# Antibody substitutions against a DUF4936 protein from Niveibacterium

A histidine on one of the target's helices lay at the centre of this site, touched by both chains of the starting antibody Fv. The target was a DUF4936 family protein from Niveibacterium, possibly a single domain of it. Every structure and binding effect described here came from computation, not experiment.

Target sequence: MSHLYIYYRIRPGTHETASVLAHAMLASLAQYAGHGRLMRRADDAETWMEVYEDVRSAPALLAAREHAVSSSGFAELIVGGAMHVEHFLPLEAQACA

Starting Fv: VH: QVQLVQSGAEVKKPGSSVKVSCKASGGTLSGNLISWVRQAPGQGLEWMGWILTGFGIPNYAQKFQGRVIITADESSNTAYMELNSLKSEDTAVYYCAKHGPYSSSSGSPTLIIWMDIWGQGTMVTVSS VL: DIVLTQTPLSLPVSLGDQASISCRSSQSLVDDDGNNSLHWYLQKPGQSPKLLIYKATDRASGVPDRFSGSGSGTDFTLKISRVEAEDLGVYFCSQSDYTMQFTFGAGTKLELK

Structure prediction before any mutation:
Amino acid sequence: MSHLYIYYRIRPGTHETASVLAHAMLASLAQYAGHGRLMRRADDAETWMEVYEDVRSAPALLAAREHAVSSSGFAELIVGGAMHVEHFLPLEAQACA
Amino acid sequence: QVQLVQSGAEVKKPGSSVKVSCKASGGTLSGNLISWVRQAPGQGLEWMGWILTGFGIPNYAQKFQGRVIITADESSNTAYMELNSLKSEDTAVYYCAKHGPYSSSSGSPTLIIWMDIWGQGTMVTVSS
Amino acid sequence: DIVLTQTPLSLPVSLGDQASISCRSSQSLVDDDGNNSLHWYLQKPGQSPKLLIYKATDRASGVPDRFSGSGSGTDFTLKISRVEAEDLGVYFCSQSDYTMQFTFGAGTKLELK
């Protein structure tokens, strides 16, 4: 199963609106993943990360998310409008040596 | 000062549908979270679902999944709630409410929100 | 689902009394920053609910300081230091969680003896 990590830096003064929008996006995208969560970087409270685990189709989730971002104006709340996507797969369990 | 004005009272037969409107005045619905809450006569409050305007995709309480449709039209500054397959048990006052936004002061993405502004309510009576 | 249990369900008072209303949550409502997602509403007879207290302790605009909220985690209290006639009605606690699901307590009716 794919896992998606999407992080960005929140523009100062927009935290309340950004929190509502990001949580609404997570809730609406729940159909594409087994688990969704919003986190912040421990050493930089302005850097947030959306975590989507057990994603059945990363392309479908990302397309739906892009539509949500475009229709809501979320990019305007983000420093430089820059959102970074990391796509991970589970590391296979090692056999006993 | 934002106010929410709802459509007028309705009398419906079982099996029909109702669509209640909630128009904002003195401000915009754009970018706001709008919930629908109902109250049967003599009963408590029951949350039905929300919509984030501009986003367009609602979220529903499990009890109403499949029967409720919540929408918004930003051009008319109006949110709507449609309840289908009406039963006598759906007789209630239906409220729309605008949430007040919140995030923590430390920049945390933790979401805490509440229903700041309420509409006047719309009585829906379902009887044969 | 998070369940909110209010006690008492009915609270008869005389004007000028102190009043105390309890709301207990089946799950903790405090976040990592110490904020509680517990809110209080008053519904006066024939009216829509109105926000009184948000985040357990913060008074909404225009709410008199005789209303105070306290508690954290699972146990919350709304207090009225001196009940006035305009305070009569039904008090509801409500919760919001990070999944944006909302529930209400059953309500506490504040009424004259």
């Amino acid at each position: 199963m794919s896992h998606l990590y999407i992080y960005y830096r929140i523009r100062p003064g927009t935290h309340e609106t950004a929190s509502v929008l990001a949580h609404a996006m997570l809730a609406s995208l729940a159909q594409y993943a087994g688990h969704g969560r919003l986190m912040r970087r421990a050493d930089d409270a302005e850097t947030w990360m959306e975590v989507y685990e057990d994603v059945r189709s990363a392309p479908a989730l990302l397309a739906a998310r892009e539509h949500a971002v475009s229709s809501s104006g979320f990019a305007e709340l983000i420093v430089g409008g820059a959102m970074h996507v990391e796509h991970f797969l589970p590391l296979e369990a090692q056999a006993c040596a | 000062q934002v106010q929410l004005v709802q459509s007028g009272a309705e009398v419906k037969k079982p099996g029909s549908s109702v669509k209640v409107s909630c128009k904002a005045s003195g401000g915009t619905l754009s970018g706001n979270l709008i919930s629908w809450v109902r109250q049967a006569p003599g009963q408590g409050l029951e949350w039905m679902g929300w919509i984030l305007t501009g986003f367009g995709i609602p979220n529903y309480a499990q009890k109403f999944q499949g029967r409720v449709i919540i929408t918004a039209d930003e051009s008319s500054n109006t949110a709507y709630m449609e309840l289908n397959s009406l039963k006598s048990e759906d007789t209630a006052v239906y409220y729309c409410a605008k949430h007040g936004p919140y995030s923590s002061s430390s920049g945390s993405p933790t979401l805490i929100i509440w229903m700041d502004i309420w509409g006047q309510g719309t009585m829906v009576t379902v009887s044969s | 689902d998070i369940v909110l249990t209010q006690t008492p369900l009915s609270l008869p008072v005389s004007l000028g009394d102190q009043a105390s209303i309890s709301c207990r949550s089946s799950q903790s409502l405090v976040d990592d920053d110490g904020n509680n997602s517990l809110h209080w509403y008053l519904q006066k007879p024939g009216q829509s609910p109105k926000l009184l207290i948000y985040k357990a302790t913060d008074r909404a605009s225009g709410v008199p300081d005789r209303f105070s909220g306290s508690g954290s985690g699972t146990d919350f209290t709304l207090k009225i230091s001196r009940v006035e006639a305009e305070d009569l009605g039904v008090y509801f606690c409500s919760q919001s969680d990070y999944t944006m699901q909302f529930t209400f307590g059953a309500g506490t009716k504040l009424e004259l003896k």

Antibody residues carry a VH or VL prefix and are numbered sequentially along each chain. Unprefixed residues belong to the target.

The histidine, H23, met VH P109 and VH L111 from CDR-H3 and VL M100 from CDR-L3. VH W50, VH L52 and VH F55 of CDR-H2 covered the helix between V20 and S28, while VH P109 also reached strand residues L38, M39, R40 and W48. Each mutant was built on and compared with the baseline, the best design up to that point.

## VH I57→L and VH G107→I

VH I57 grazed S28, and VH G107 grazed loop residue A45. The modelled interface was essentially unchanged, so the baseline stayed. The leucine packed on S28 and the backbone of VH I107 hydrogen-bonded to R40, without evident benefit.

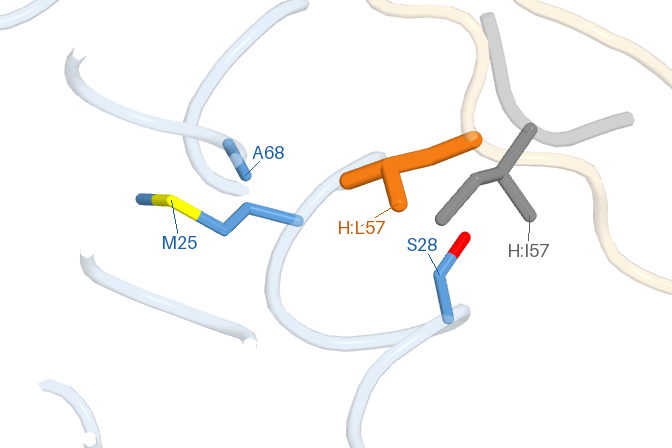
VH I57→L near target M25, S28 and A68, with the old side chain gray, the new one orange and target residues blue. Dashes in these pictures mark polar contacts in a single prediction; the discussion ignores those that don't recur across predictions.

## VH P101→Y and VH S106→T

Neither CDR-H3 residue had a steady target contact. This mutant was expected to be a stronger binder and became the baseline. VH Y101 packed on E16 and V20, VH T106 only brushed A45, and VH S103 gained a hydrogen bond to S19. The ring's coverage of more helix surface was the likeliest explanation, although the substitutions were not tested apart.

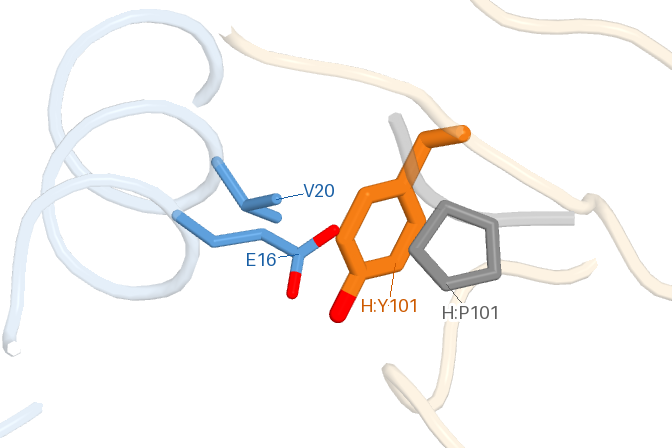
VH P101→Y beside target E16 and V20, with the old binder laid onto the new pose.

## VH P58→E and VL T99→Y

VH P58 made no lasting contact, and VL T99 lightly touched A27. The modelled interface improved, and both substitutions were carried forward. VL Y99 packed on L26, A30 and G36 and hydrogen-bonded to the G36 backbone, whereas VH E58 merely skimmed S28. The tyrosine probably helped by bridging helix and strand, as glycine leaves its backbone accessible to a hydroxyl. Elsewhere, CDR-H2 contacts shifted and the VH T110 backbone bonded to S19.

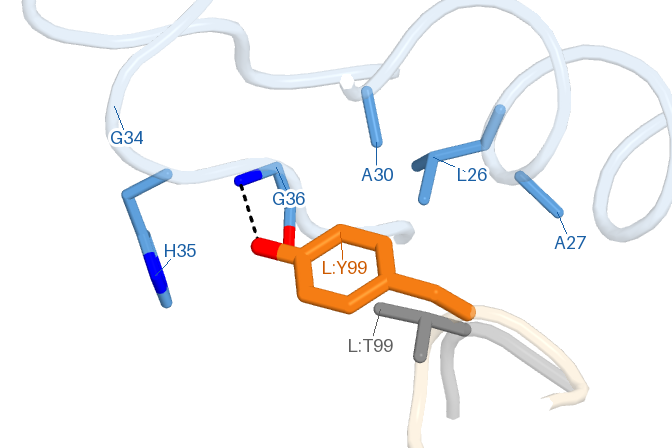
VL T99→Y among target L26, A27, A30 and G36.

## VH F55→M and VH S105→V

VH F55 now lay against L21 and S72, and VH S105 brushed H15. Predicted binding held level, and the baseline was kept. Methionine retained both contacts and added a backbone hydrogen bond to S71, while valine stayed peripheral. A flexible nonpolar side chain apparently could stand in for the ring.

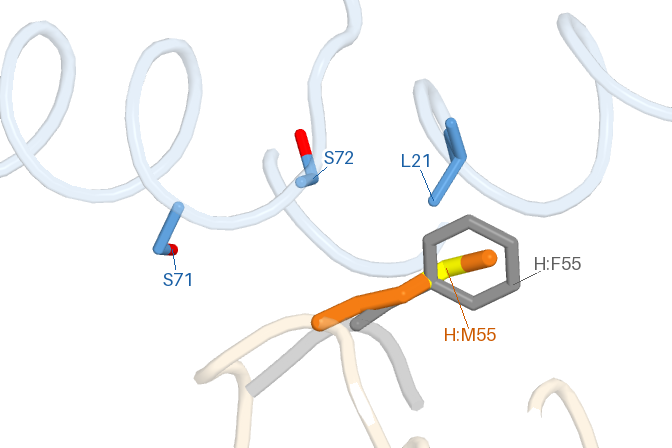
VH F55→M with target L21, S71 and S72.

## VH S103→R and VL Y99→G

VH S103 rested on E16, while VL Y99 spanned L26, A30 and G36. The mutant was expected to be a much weaker binder and was dropped. Arginine reached H15, E16 and S19, but glycine only grazed A27, and the bond from VH T110 to S19 disappeared. Losing the tyrosine's packing and hydrogen bond plausibly did much of the damage.

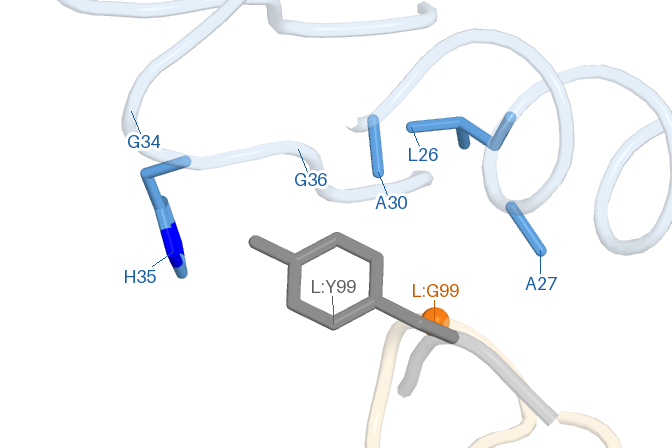
VL Y99→G near target L26, A27, A30 and G36.

## VH L52→E and VH S108→T

VH L52 packed on V20, and VH S108 just reached R40. Here the modelled interface deteriorated sharply, leaving the baseline in place. Glutamate lay against L21 and A24 instead, threonine stayed marginal, and VH T110 lost its bond to S19. A carboxylate on this nonpolar face probably shed water without finding a compensating partner.

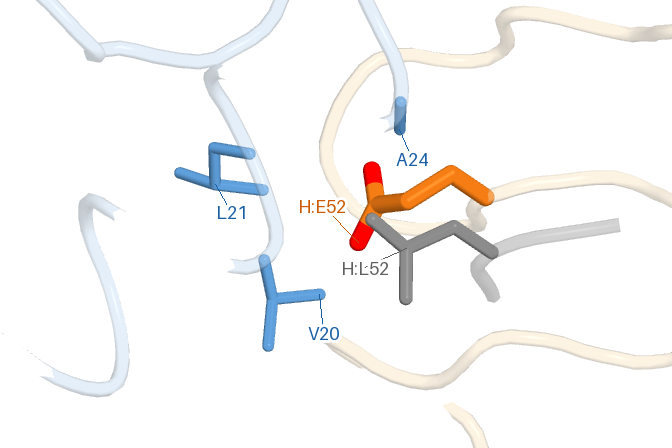
VH L52→E against target V20, L21 and A24.

## VH S104→G and VH L111→Y

VH S104 skimmed H15, and VH L111 sat on V20 and H23. Weaker binding was predicted, so neither substitution was kept. Glycine had no steady contact, tyrosine held only H23, and the VH T110 bond to S19 was again lost. New polar contacts elsewhere, including a salt bridge from VL D32 to R37, did not compensate. The ring may have fitted poorly, or glycine may have loosened the loop.

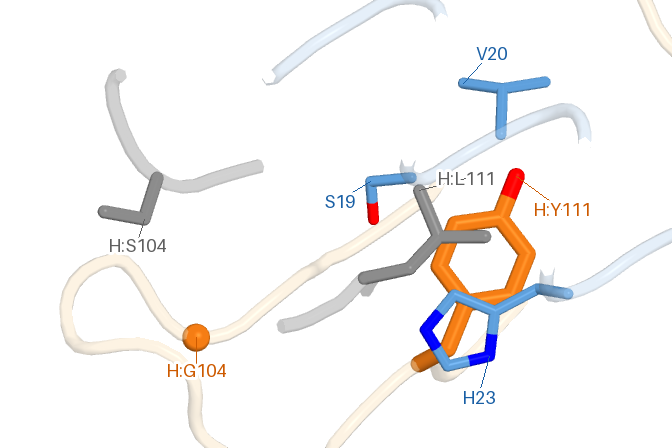
VH L111→Y and VH S104→G, with target S19, V20 and H23.

## VH Y101→W and VH S103→K

In the baseline, VH Y101 packed on V20 and VH S103 on E16. This pair was expected to make a weaker binder and was set aside. Tryptophan kept V20, lysine lay on S19 instead of E16, and VH T110 lost its S19 bond. Either larger side chain could have displaced the loop.

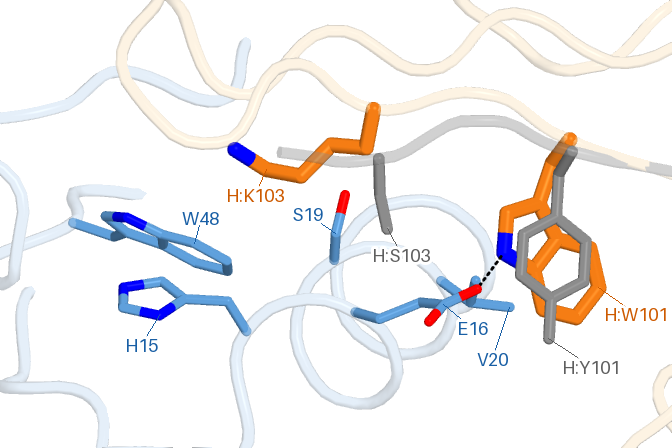
VH S103→K and VH Y101→W near target H15, E16, S19, V20 and W48.

## VH Y101→E and VH S104→A

The tyrosine covered V20, and the serine barely met H15. The modelled interface deteriorated, and the baseline stood. Neither replacement held a steady contact. Glutamate probably suited the spot poorly, offering little cover for V20 and bringing a like charge toward E16.

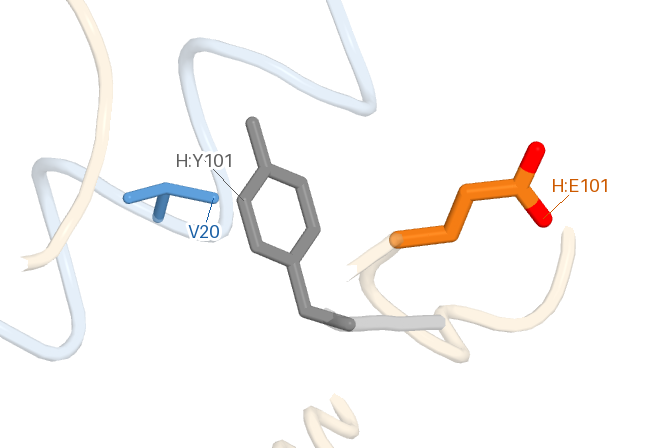
VH Y101→E with target V20.

## VH S103→N and VH L111→S

VH S103 contacted E16, and VH L111 bridged V20 and H23. Predicted binding fell steeply, and the mutant was discarded. Asparagine still touched E16, but serine reached only H23, and the VH T110 bond to S19 went too. A small polar side chain likely could not replace leucine's hydrophobic packing.

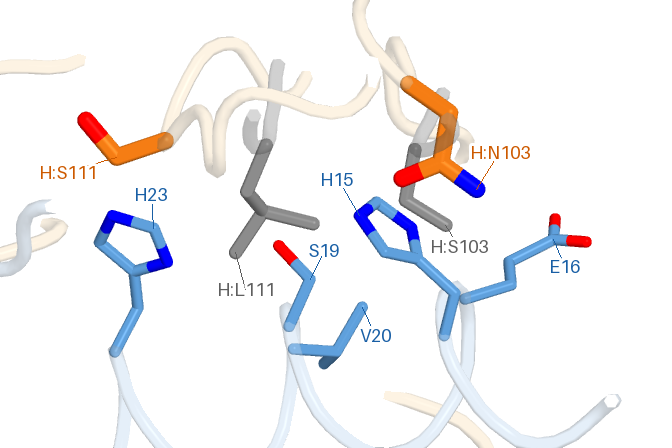
VH L111→S and VH S103→N beside target H15, E16, S19, V20 and H23.

## VH S108→T and VL Y98→F

VH S108 was in slight contact with R40, as was VL Y98 with L26. The model showed no clear change, so the baseline remained. Phenylalanine packed on H23, L26, G36, R37 and L38, yet this broader contact brought no gain. Threonine stayed marginal, and its tolerance here pointed to VH L52→E as the cause of that earlier loss.

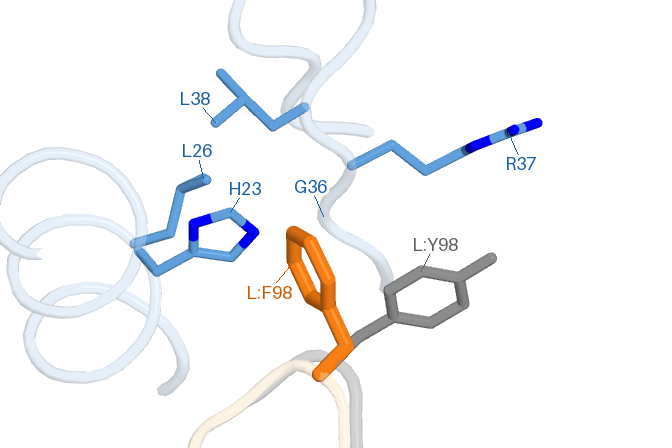
VL Y98→F among target H23, L26, G36, R37 and L38.

## VH F55→Y and VH S103→V

VH F55 packed on L21 and S72, and VH S103 on E16. A stronger binder was predicted, and this mutant became the baseline. Tyrosine kept both contacts and bonded through its backbone to S71, as methionine had done without benefit. Valine packed on H15, E16 and S19, while VH Y101 gained a hydrogen bond to E16 and the VH S104 backbone one to H15. The compact valine may have settled the loop against the helix, but neither substitution was isolated.

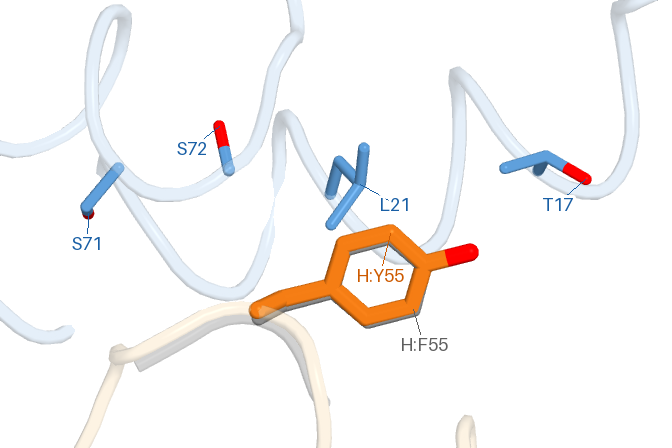
VH F55→Y with target T17, L21, S71 and S72.

## VH S104→G and VH S108→K

Both serines now hydrogen-bonded to H15 through their backbones. The modelled interface deteriorated, and the pair was rejected. Both bonds vanished, and lysine sat close to R40. Charge repulsion and a more flexible loop were both plausible causes.

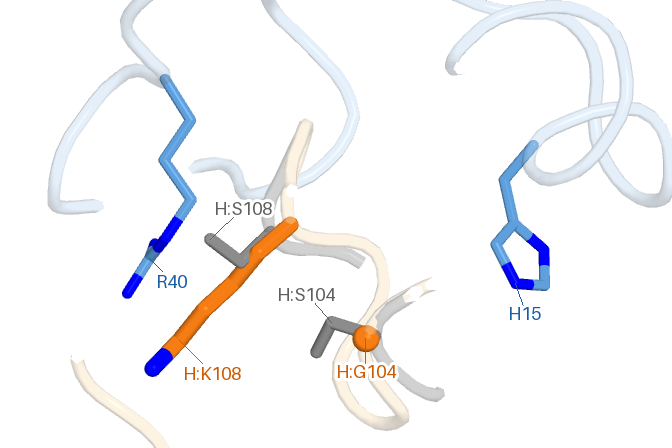
VH S108→K and VH S104→G near target H15 and R40.

## VH Y55→W and VH L111→Y

VH Y55 engaged L21, S71 and S72, while VH L111 covered V20 and H23. The mutant was expected to be a far weaker binder, so the baseline held. Both replacements retained the packing partners, although the S71 bond was lost. The contacts explained little of so large a drop; crowding by two bulkier side chains was one possibility.

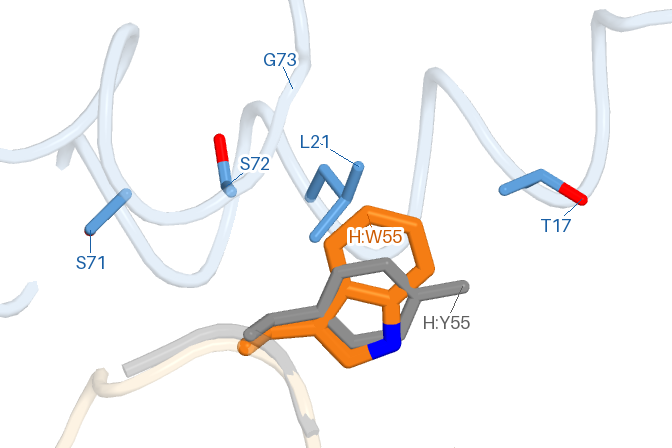
VH Y55→W beside target T17, L21, S71 and S72.

## VH Y55→W and VL Y99→L

VH Y55 touched L21, S71 and S72, and VL Y99 tied L26 and A30 to G36. Binding was predicted to weaken, and neither substitution went forward. Tryptophan kept the S71 bond this time and added T17. Leucine held only L26, and neighbouring VL Y98 traded its hydrogen bond with the L38 backbone for one with G36. Disturbed CDR-L3 packing was a likely cause, although tryptophan may have contributed.

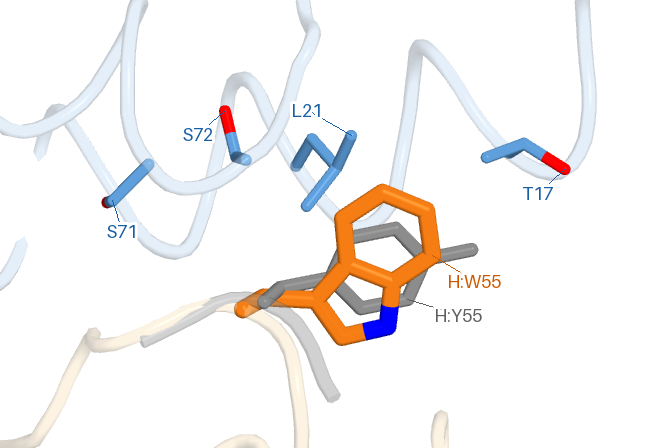
VH Y55→W with target T17, L21, S71 and S72.

## VH N59→M and VH S108→Y

VH N59 grazed A27 and S28, and the VH S108 backbone bonded to H15. The modelled interface came out about even, and the baseline was retained. Methionine packed on A27, tyrosine brushed R40, and both backbone bonds to H15 were lost. Gains elsewhere, including the salt bridge from VL D32 to R37, may have offset this.

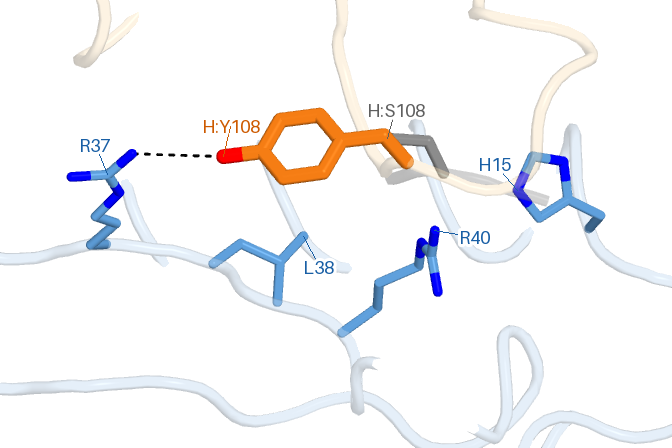
VH S108→Y near target H15, R37, L38 and R40.

## The resulting design

The best design carried VH F55→Y, VH P58→E, VH P101→Y, VH S103→V, VH S106→T and VL T99→Y. It was expected to be a far stronger binder than the starting Fv, and its interface was predicted with confidence.

Final Fv: VH: QVQLVQSGAEVKKPGSSVKVSCKASGGTLSGNLISWVRQAPGQGLEWMGWILTGYGIENYAQKFQGRVIITADESSNTAYMELNSLKSEDTAVYYCAKHGYYVSSTGSPTLIIWMDIWGQGTMVTVSS VL: DIVLTQTPLSLPVSLGDQASISCRSSQSLVDDDGNNSLHWYLQKPGQSPKLLIYKATDRASGVPDRFSGSGSGTDFTLKISRVEAEDLGVYFCSQSDYYMQFTFGAGTKLELK

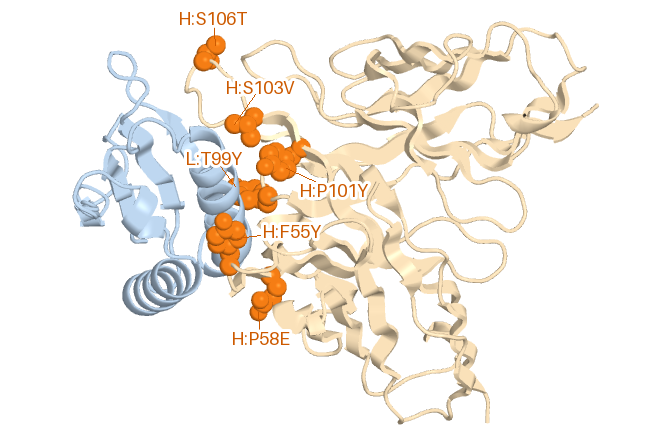
The final complex, with the target pale blue, the binder pale orange and side chains that differ from the start as orange spheres.

## What the predictions favored

The predictions favored nonpolar cover over V20, L21, H23 and A24, supplied by VH W50, VH L52, VH I57, VH L111 and VL M100. VH P109 linked H23 to the strands, though it was never varied. Around this core they favored tyrosine at VH 101 for E16 and V20, tyrosine at VL 99 for L26, A30 and the G36 backbone, and compact valine at VH 103. Tyrosine, phenylalanine or methionine served at VH 55, and either tyrosine or phenylalanine at VL 98. The CDR-H3 backbone added hydrogen bonds to H15, S19, H23 and W48.

Because substitutions came in pairs, the cautions remained inferences. The predictions argued against glutamate at VH 52 or VH 101, lysine at VH 108 near R40, long basic side chains at VH 103, glycine at VH 104 and tryptophan at VH 55. They also disfavored shrinking VL Y99 or replacing VH L111 with serine or tyrosine. Extra contacts alone did not reliably improve predicted binding.